Designing a minibinder for a DUF2513 domain-containing protein

The target is a DUF2513 domain-containing protein from the Terrabacteria group.

Target sequence: MELKHECVREVLLVIEKEHTLHGTLENAVFENNISEFSNEDIEYCLRLLNNAKYLTAEFTMDGYIVYGMTFEGHSLLDSIRNNTVWEETQDRVKRFGSISIPVLQQLASSISKKLLGLE

Starting binder sequence: MTPSEIALKEFTAAFKKVRKILRDTEAAIKDSLREKGGSEEAVDAVTLAFRHLKRASTHGALAVEAKLQEEIAKEKAQ

The predicted pose of the binder on its target:
């Protein structure tokens, strides 16, 4: 399965939009809000984000349940939500093919700092 | 299908029903609380309680799935 970075961004945006303080999000929330990606793409993104500790979730044969984003997950979303930052991040990523989510975050954060005049 | 594959399929279907009951019950209790003028603190307490129930039931389901997958592997190795 290929990690689709746009799917990662969409999944985090759905969590931010739909998650409440003690709530949980199950399959239907993601599947109904993300039409551009297959259910397998969505679950794969969730599995990788969970493994990297950007969110907490559990996966059964029945489906999955997302408990929420971690502090690091919020930081990741903040670094990639801006369309200008995101477009430049993706242009640079294409030169390297596949990169890890932590490296993606580092790149997006660097681009964001340049655009804000912080470096 | 092996006997353990059949059992896993049946368990998965049963757990799907348990998950639905938890969702529907949580929604009904929260709706009733709000309709009767219950505080958001009371609604949040219900949300938290059901989060724990969902997590506990999911952990139990994962344990059953892991055991059945182990048995399936044994059956297919024969």
């Amino acid at each position: 399965m290929e990690l689709k970075h746009e799917c990662v961004r969409e999944v985090l945006l759905v969590i931010e939009k739909e998650h409440t303080l003690h709530g949980t999000l199950e399959n239907a929330v993601f599947e109904n809000n993300i039409s551009e990606f297959s259910n397998e793409d969505i679950e794969y993104c969730l599995r990788l984000l969970n493994n990297a500790k950007y969110l907490t979730a559990e996966f059964t044969m029945d489906g999955y349940i997302v408990y929420g984003m971690t502090f690091e997950g919020h930081s990741l979303l903040d670094s990639i939500r801006n369309n200008t930052v995101w477009e430049e991040t993706q242009d640079r990523v294409k030169r390297f093919g596949s990169i890890s989510i932590p490296v993606l975050q580092q790149l997006a954060s660097s681009i964001s700092k340049k655009l804000l005049g912080l470096e | 299908m092996t006997p353990s594959e059949i059992a896993l399929k049946e368990f998965t279907a049963a757990f799907k029903k348990v998950r639905k009951i938890l969702r529907d019950t949580e929604a009904a209790i929260k709706d009733s609380l709000r309709e009767k003028g219950g505080s958001e603190e009371a609604v949040d307490a219900v949300t938290l309680a059901f989060r724990h129930l969902k997590r506990a039931s999911t952990h139990g389901a994962l344990a059953v799935e892991a055991k059945l997958q182990e048995e399936i592997a044994k059956e297919k190795a024969q």

Every structure and binding outcome here comes from computation, and none from experiment.

We begin on the binder's second helix with Leu62Lys, which replaces a leucine resting against the target's Thr60. The computed result is tighter binding. The lysine lies against the target's Glu58 and forms a salt bridge with it, so pairing with that acid seems to be worth more than the leucine's nonpolar contact. This variant becomes our baseline, the design to which further mutations are added and compared.

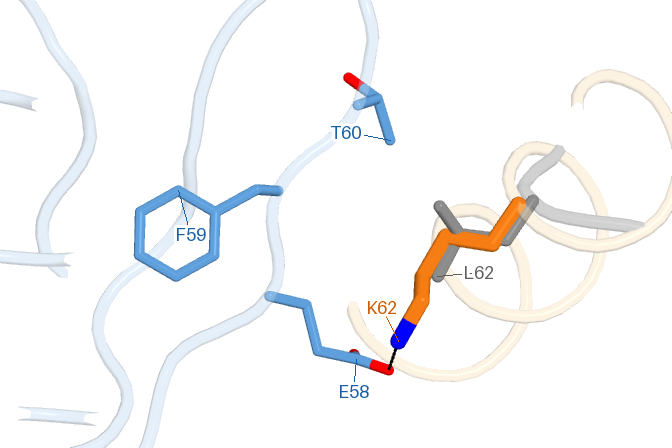
Leu62Lys, with the old side chain in gray, the new one in orange, and the target's Glu58, Phe59 and Thr60 in blue. The close-ups each come from a single predicted structure, whose polar contacts are dashed; a bond that most other predictions lack is treated as absent in the text.

Gly60Phe changes a second-helix glycine that has no lasting contact with the target. After this mutation, the binder is predicted to hold on more loosely than the baseline does. The phenylalanine finds no partner on the target either, and the binder's Arg19 loses a salt bridge to the target's Asp62. Making room for the ring may shift the helices.

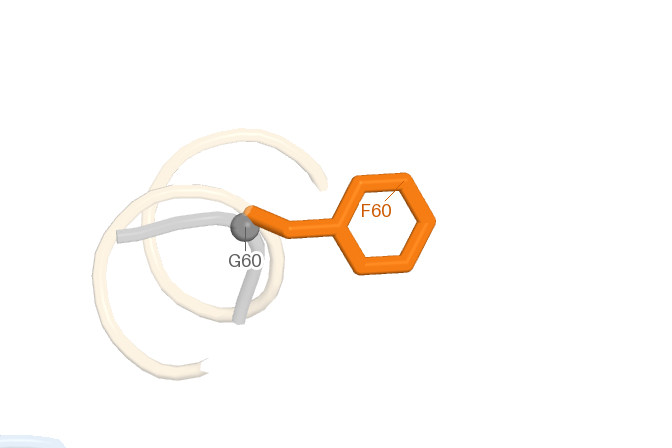
Gly60Phe, with no target residue near enough to be drawn.

Further along that helix, Glu65 touches the target's Thr60 and Met61 and hydrogen bonds to the Met61 backbone. Should Glu65Lys be adopted, the target is expected to be held far more weakly. No reliable bound structure emerges, so we cannot inspect new contacts. Lysine reverses the charge and cannot accept a hydrogen bond as glutamate does, and either could matter.

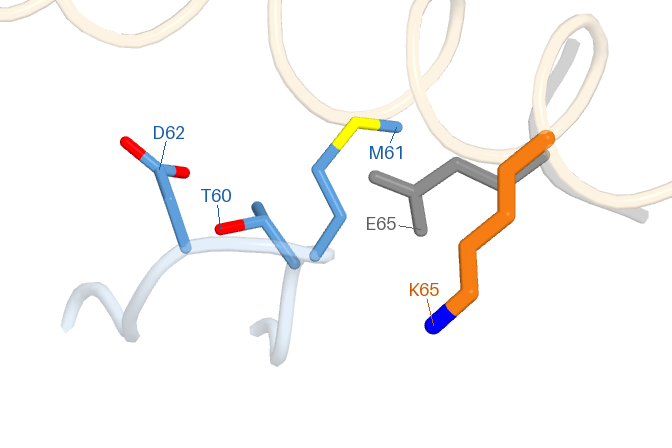
Glu65Lys beside the target's Thr60, Met61 and Asp62.

Lys62His replaces the binder's lysine that pairs with the target's Glu58. The calculation gives much weaker binding, with no trustworthy placement of the binder. Histidine is shorter and mostly uncharged at neutral pH, so it probably cannot sustain the salt bridge. That may be only part of the story, since leucine allowed a modelled complex without that bridge.

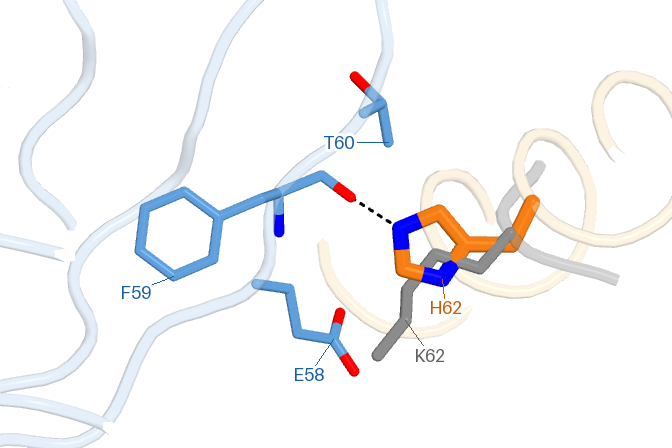
Lys62His near the target's Glu58, Phe59 and Thr60.

One turn away, the binder's His59 hydrogen bonds to the same target Glu58. After His59Gln, the modelled binder grips more tightly than the baseline does. Glutamine keeps the hydrogen bond and also settles against the glutamate, perhaps because a flexible side chain fits there more closely than a ring. The baseline now carries Lys62 and Gln59.

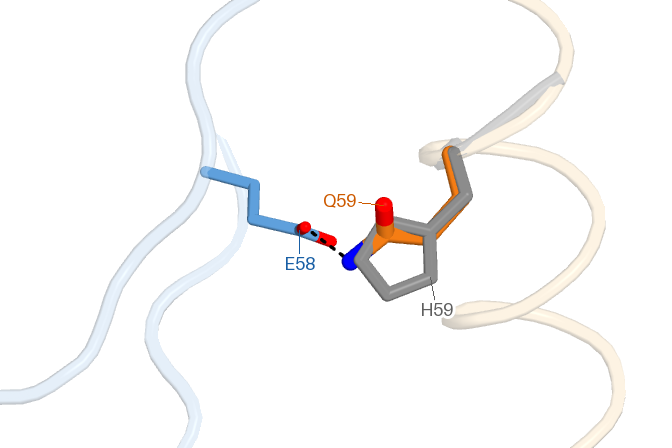
His59Gln and the target's Glu58.

Glu65Ala changes the binder's glutamate that meets the target's Thr60 and Met61. With this mutation adopted, the predicted hold on the target is far weaker. Alanine only grazes Met61, and the backbone hydrogen bond is gone. On the binder's first helix, Leu8 and Lys16 also lose touch with the target's Met61 and Asp62, respectively, suggesting that the glutamate helps seat this whole target loop.

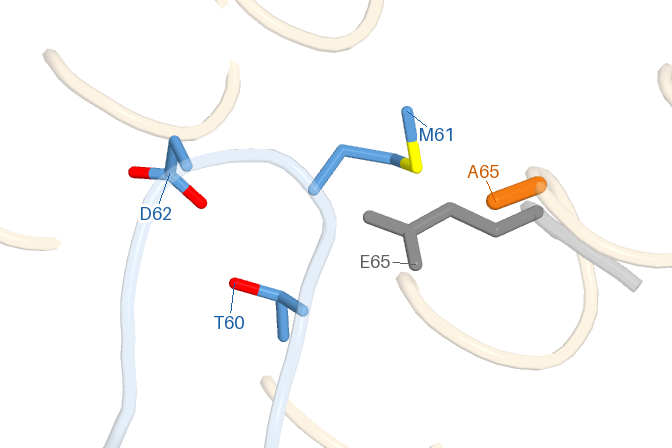
Glu65Ala with the target's Thr60, Met61 and Asp62.

Now take the first helix, where Phe15 only brushes the target's Thr60. For Phe15Thr, computed binding is weaker. Threonine gains a hydrogen bond to the target's Asp62, but that aspartate now sits near the binder's Glu65, another negative charge, and the binder's Lys62 loses its salt bridge to the target's Glu58. The new bond apparently does not cover those costs.

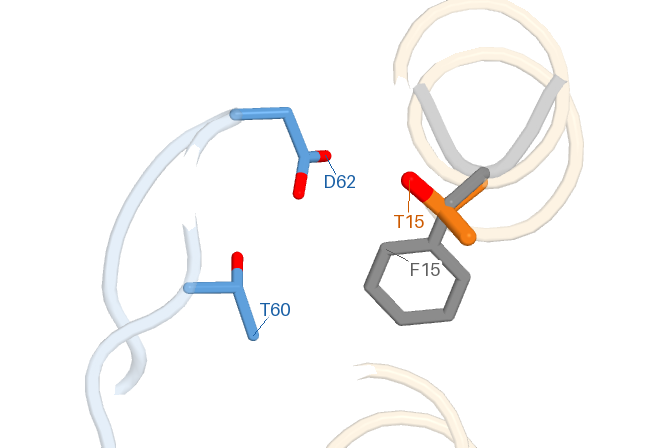
Phe15Thr near the target's Thr60 and Asp62.

Glu65Asn puts an amide in place of the binder's acid that bonds to the backbone of the target's Met61. After this mutation, the binder is expected to hold on much more loosely than the baseline does. Asparagine still touches Met61 but makes no such bond, and the binder's Thr12 and Lys16 come away from the target's Asp62, although some contacts appear elsewhere. Polarity alone seems insufficient, with reach or charge also needed.

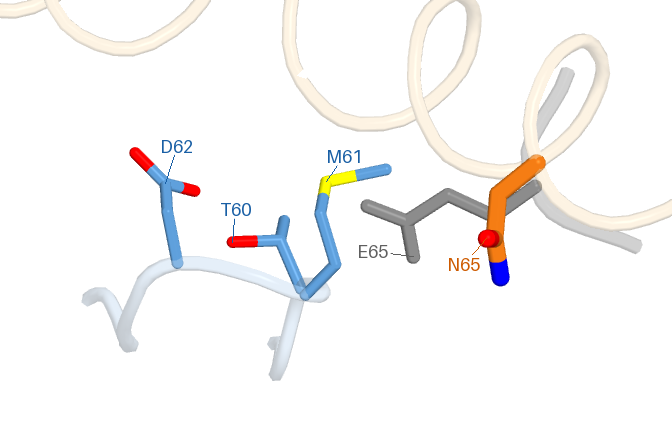
Glu65Asn alongside the target's Thr60, Met61 and Asp62.

Early in the second helix, Thr47 leans on the target's His22. Should we adopt Thr47Gln, the target is predicted to be held more weakly. Glutamine keeps that contact, adds the target's Gly23 and hydrogen bonds to its Thr20. Meanwhile the binder's Arg19 lets go of the target's Asn27 and Gly63, so a gain at this edge may come at the expense of the fit elsewhere.

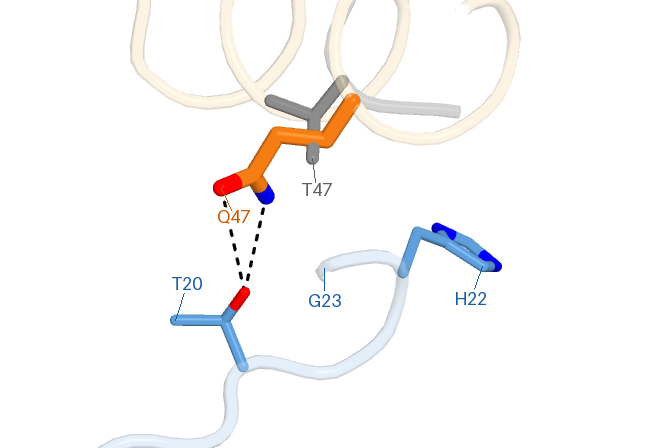
Thr47Gln with the target's Thr20, His22 and Gly23.

In the middle of that helix, Thr58 sits against the target's Glu58 and Ile65. Thr58Ala comes out with weaker computed binding. Alanine retains only the Glu58 contact, while the binder's Lys54 also leaves Ile65 and its Gln59 loses the hydrogen bond to Glu58. Threonine's branched side chain probably fills space against the target's strands and steadies its neighbours.

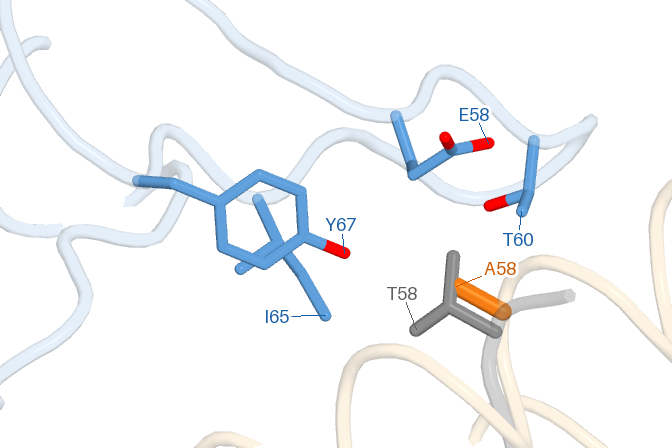
Thr58Ala among the target's Glu58, Thr60, Ile65 and Tyr67.

Glu65Val places a nonpolar residue where the binder's glutamate contacts the target's Thr60 and Met61. After the swap, the predicted grip is far looser than the baseline's. The bound arrangement is too uncertain to read. Valine's side chain cannot hydrogen bond, and its branching is less suited to a helix, both plausible contributors.

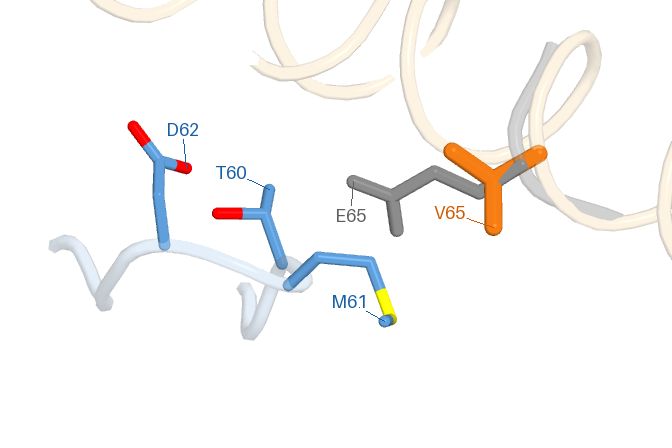
Glu65Val near the target's Thr60, Met61 and Asp62.

On the first helix, Arg23 lies against the target's Glu26 and forms a salt bridge with it. If Arg23Pro is adopted, the expected hold is much weaker. No dependable complex is predicted. Proline removes the positive charge and lacks the backbone hydrogen that a helix uses, so it may damage both the contact and the helix presenting it.

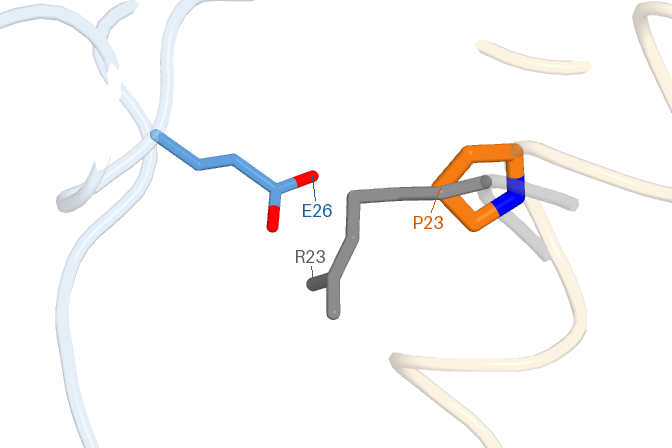
Arg23Pro and the target's Glu26.

A turn earlier, the binder's Arg19 forms salt bridges with the target's Glu26 and Asp62, hydrogen bonds to its Asn27 and the backbone of its Tyr64, and touches its Gly63. The prediction for Arg19His is far weaker binding. The binder cannot be placed with confidence, and histidine likely lacks the length, charge and hydrogen bond donors to serve all those partners.

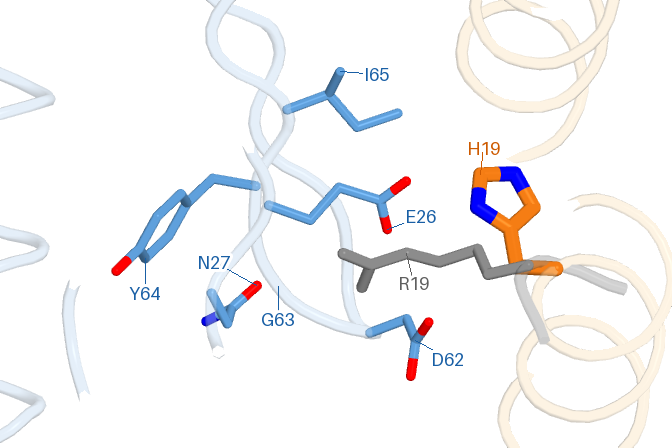
Arg19His with the target's Glu26, Asn27, Asp62, Gly63, Tyr64 and Ile65.

Phe15His replaces the binder's ring that skims the target's Thr60. After this mutation, the binder is predicted to hold on more tightly than the baseline does. Histidine hydrogen bonds to the target's Asp62 and nestles against it, and the binder's Arg19 gains a bond to that residue's backbone. As with threonine, Asp62 ends up near the binder's Glu65, but here the binder's Lys62 keeps its salt bridge. Histidine may succeed by supplying a polar group while preserving much of the ring's bulk. His15 joins the baseline.

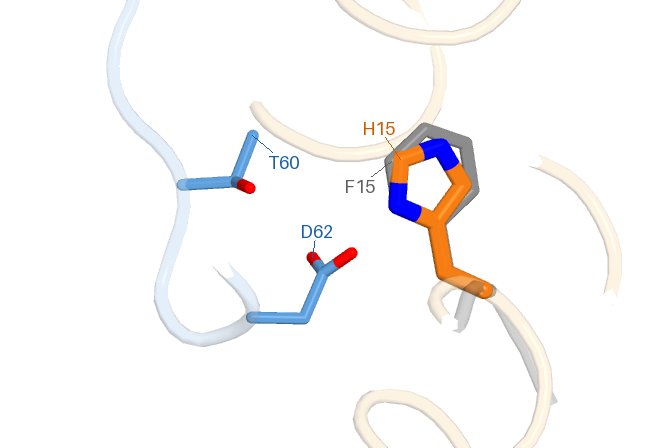
Phe15His beside the target's Thr60 and Asp62.

The binder's Glu65 now lies near the like charge of the target's Asp62, while still touching Thr60 and bonding to the Met61 backbone. Should Glu65Trp be adopted, the target is expected to be held far more weakly. Tryptophan touches all of those residues but loses the hydrogen bond, and the binder's Lys54 and Thr58 lift off the target's Ile65. Bulk appears to be no substitute for that bond, even with the charge repulsion removed.

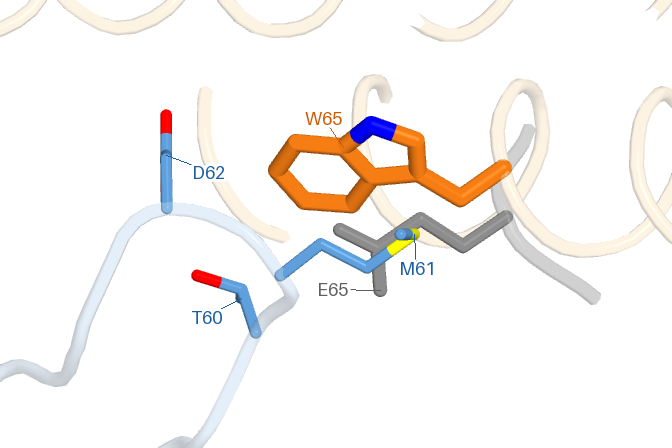
Glu65Trp with the target's Thr60, Met61 and Asp62.

Ala56, on the second helix, makes no consistent contact with the target. For Ala56Ser, computed binding is essentially unaltered. Serine does not engage the target either, which probably explains the tolerance. A backbone hydrogen bond appears between the binder's Lys16 and the target's Asp62 without evident benefit, and the baseline keeps alanine.

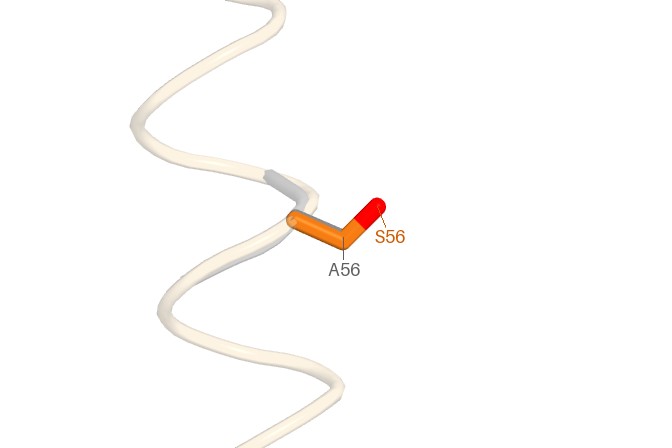
Ala56Ser, with no target residue close enough to show.

Glu65Asp keeps the charge of the binder's glutamate, which contacts the target's Thr60 and Met61, on a side chain one carbon shorter. After this mutation, the modelled hold is looser than the baseline's. Aspartate touches Met61 but loses Thr60 and the backbone bond. The penalty is smaller than for the other replacements here, suggesting that the carboxylate counts for something and that glutamate's length positions it best.

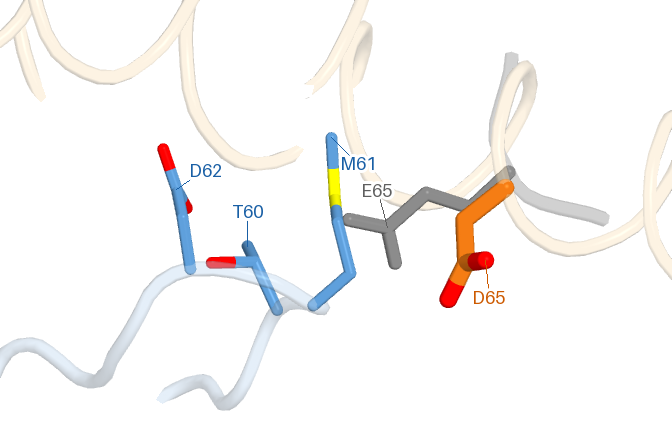
Glu65Asp near the target's Thr60, Met61 and Asp62.

One turn further on, the binder's Gln69 has only a glancing contact with the target's Met61. Should Gln69Ile be adopted, the target is predicted to be held about equally tightly. Isoleucine makes no persistent contact, so this position probably lies beyond the working interface. The baseline keeps glutamine.

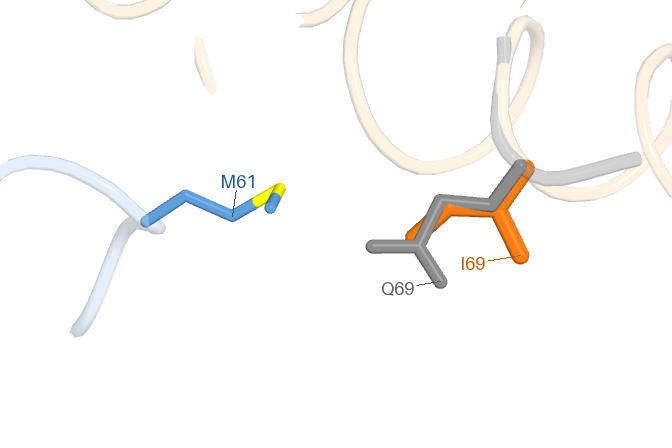
Gln69Ile and the target's Met61.

The best design overall carries Phe15His, His59Gln and Leu62Lys. It is predicted to bind far more tightly than the start, with a confidently modelled interface.

Final binder sequence: MTPSEIALKEFTAAHKKVRKILRDTEAAIKDSLREKGGSEEAVDAVTLAFRHLKRASTQGAKAVEAKLQEEIAKEKAQ

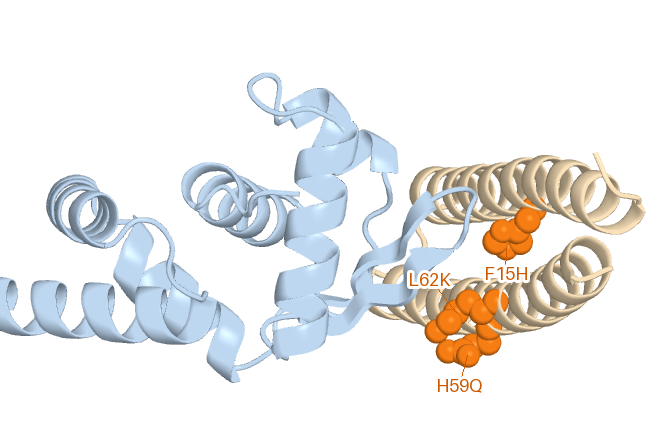
The whole final complex, with the target in pale blue, the binder in pale orange, and the side chains changed by Phe15His, His59Gln and Leu62Lys as orange spheres.

So what does this target want? The predictions favor positive charges and hydrogen bond partners facing its acids. On the binder's first helix, that means long, charged Arg19 and Arg23 at the target's Glu26, with Arg19 and the polar ring of His15 at its Asp62. On the second helix, it means Gln59 and Lys62 at the target's Glu58, and compact threonines at 47 and 58 against its His22 and Ile65. Binder position 65 favors glutamate over every alternative tried, apparently for its charge and its reach to the target's Met61 backbone. The binder's Leu8, Thr12, Lys16, Leu48, Arg51, Lys54 and Arg55 complete the modelled interface, though no variant tests them.

The predictions argue against shortening the binder's charged anchors, putting proline at 23 or adding a bulky ring at 60, while the mutations tried at 56 and 69 make little difference. Above all, they favor new contacts that leave the existing salt bridges and hydrogen bonds in place.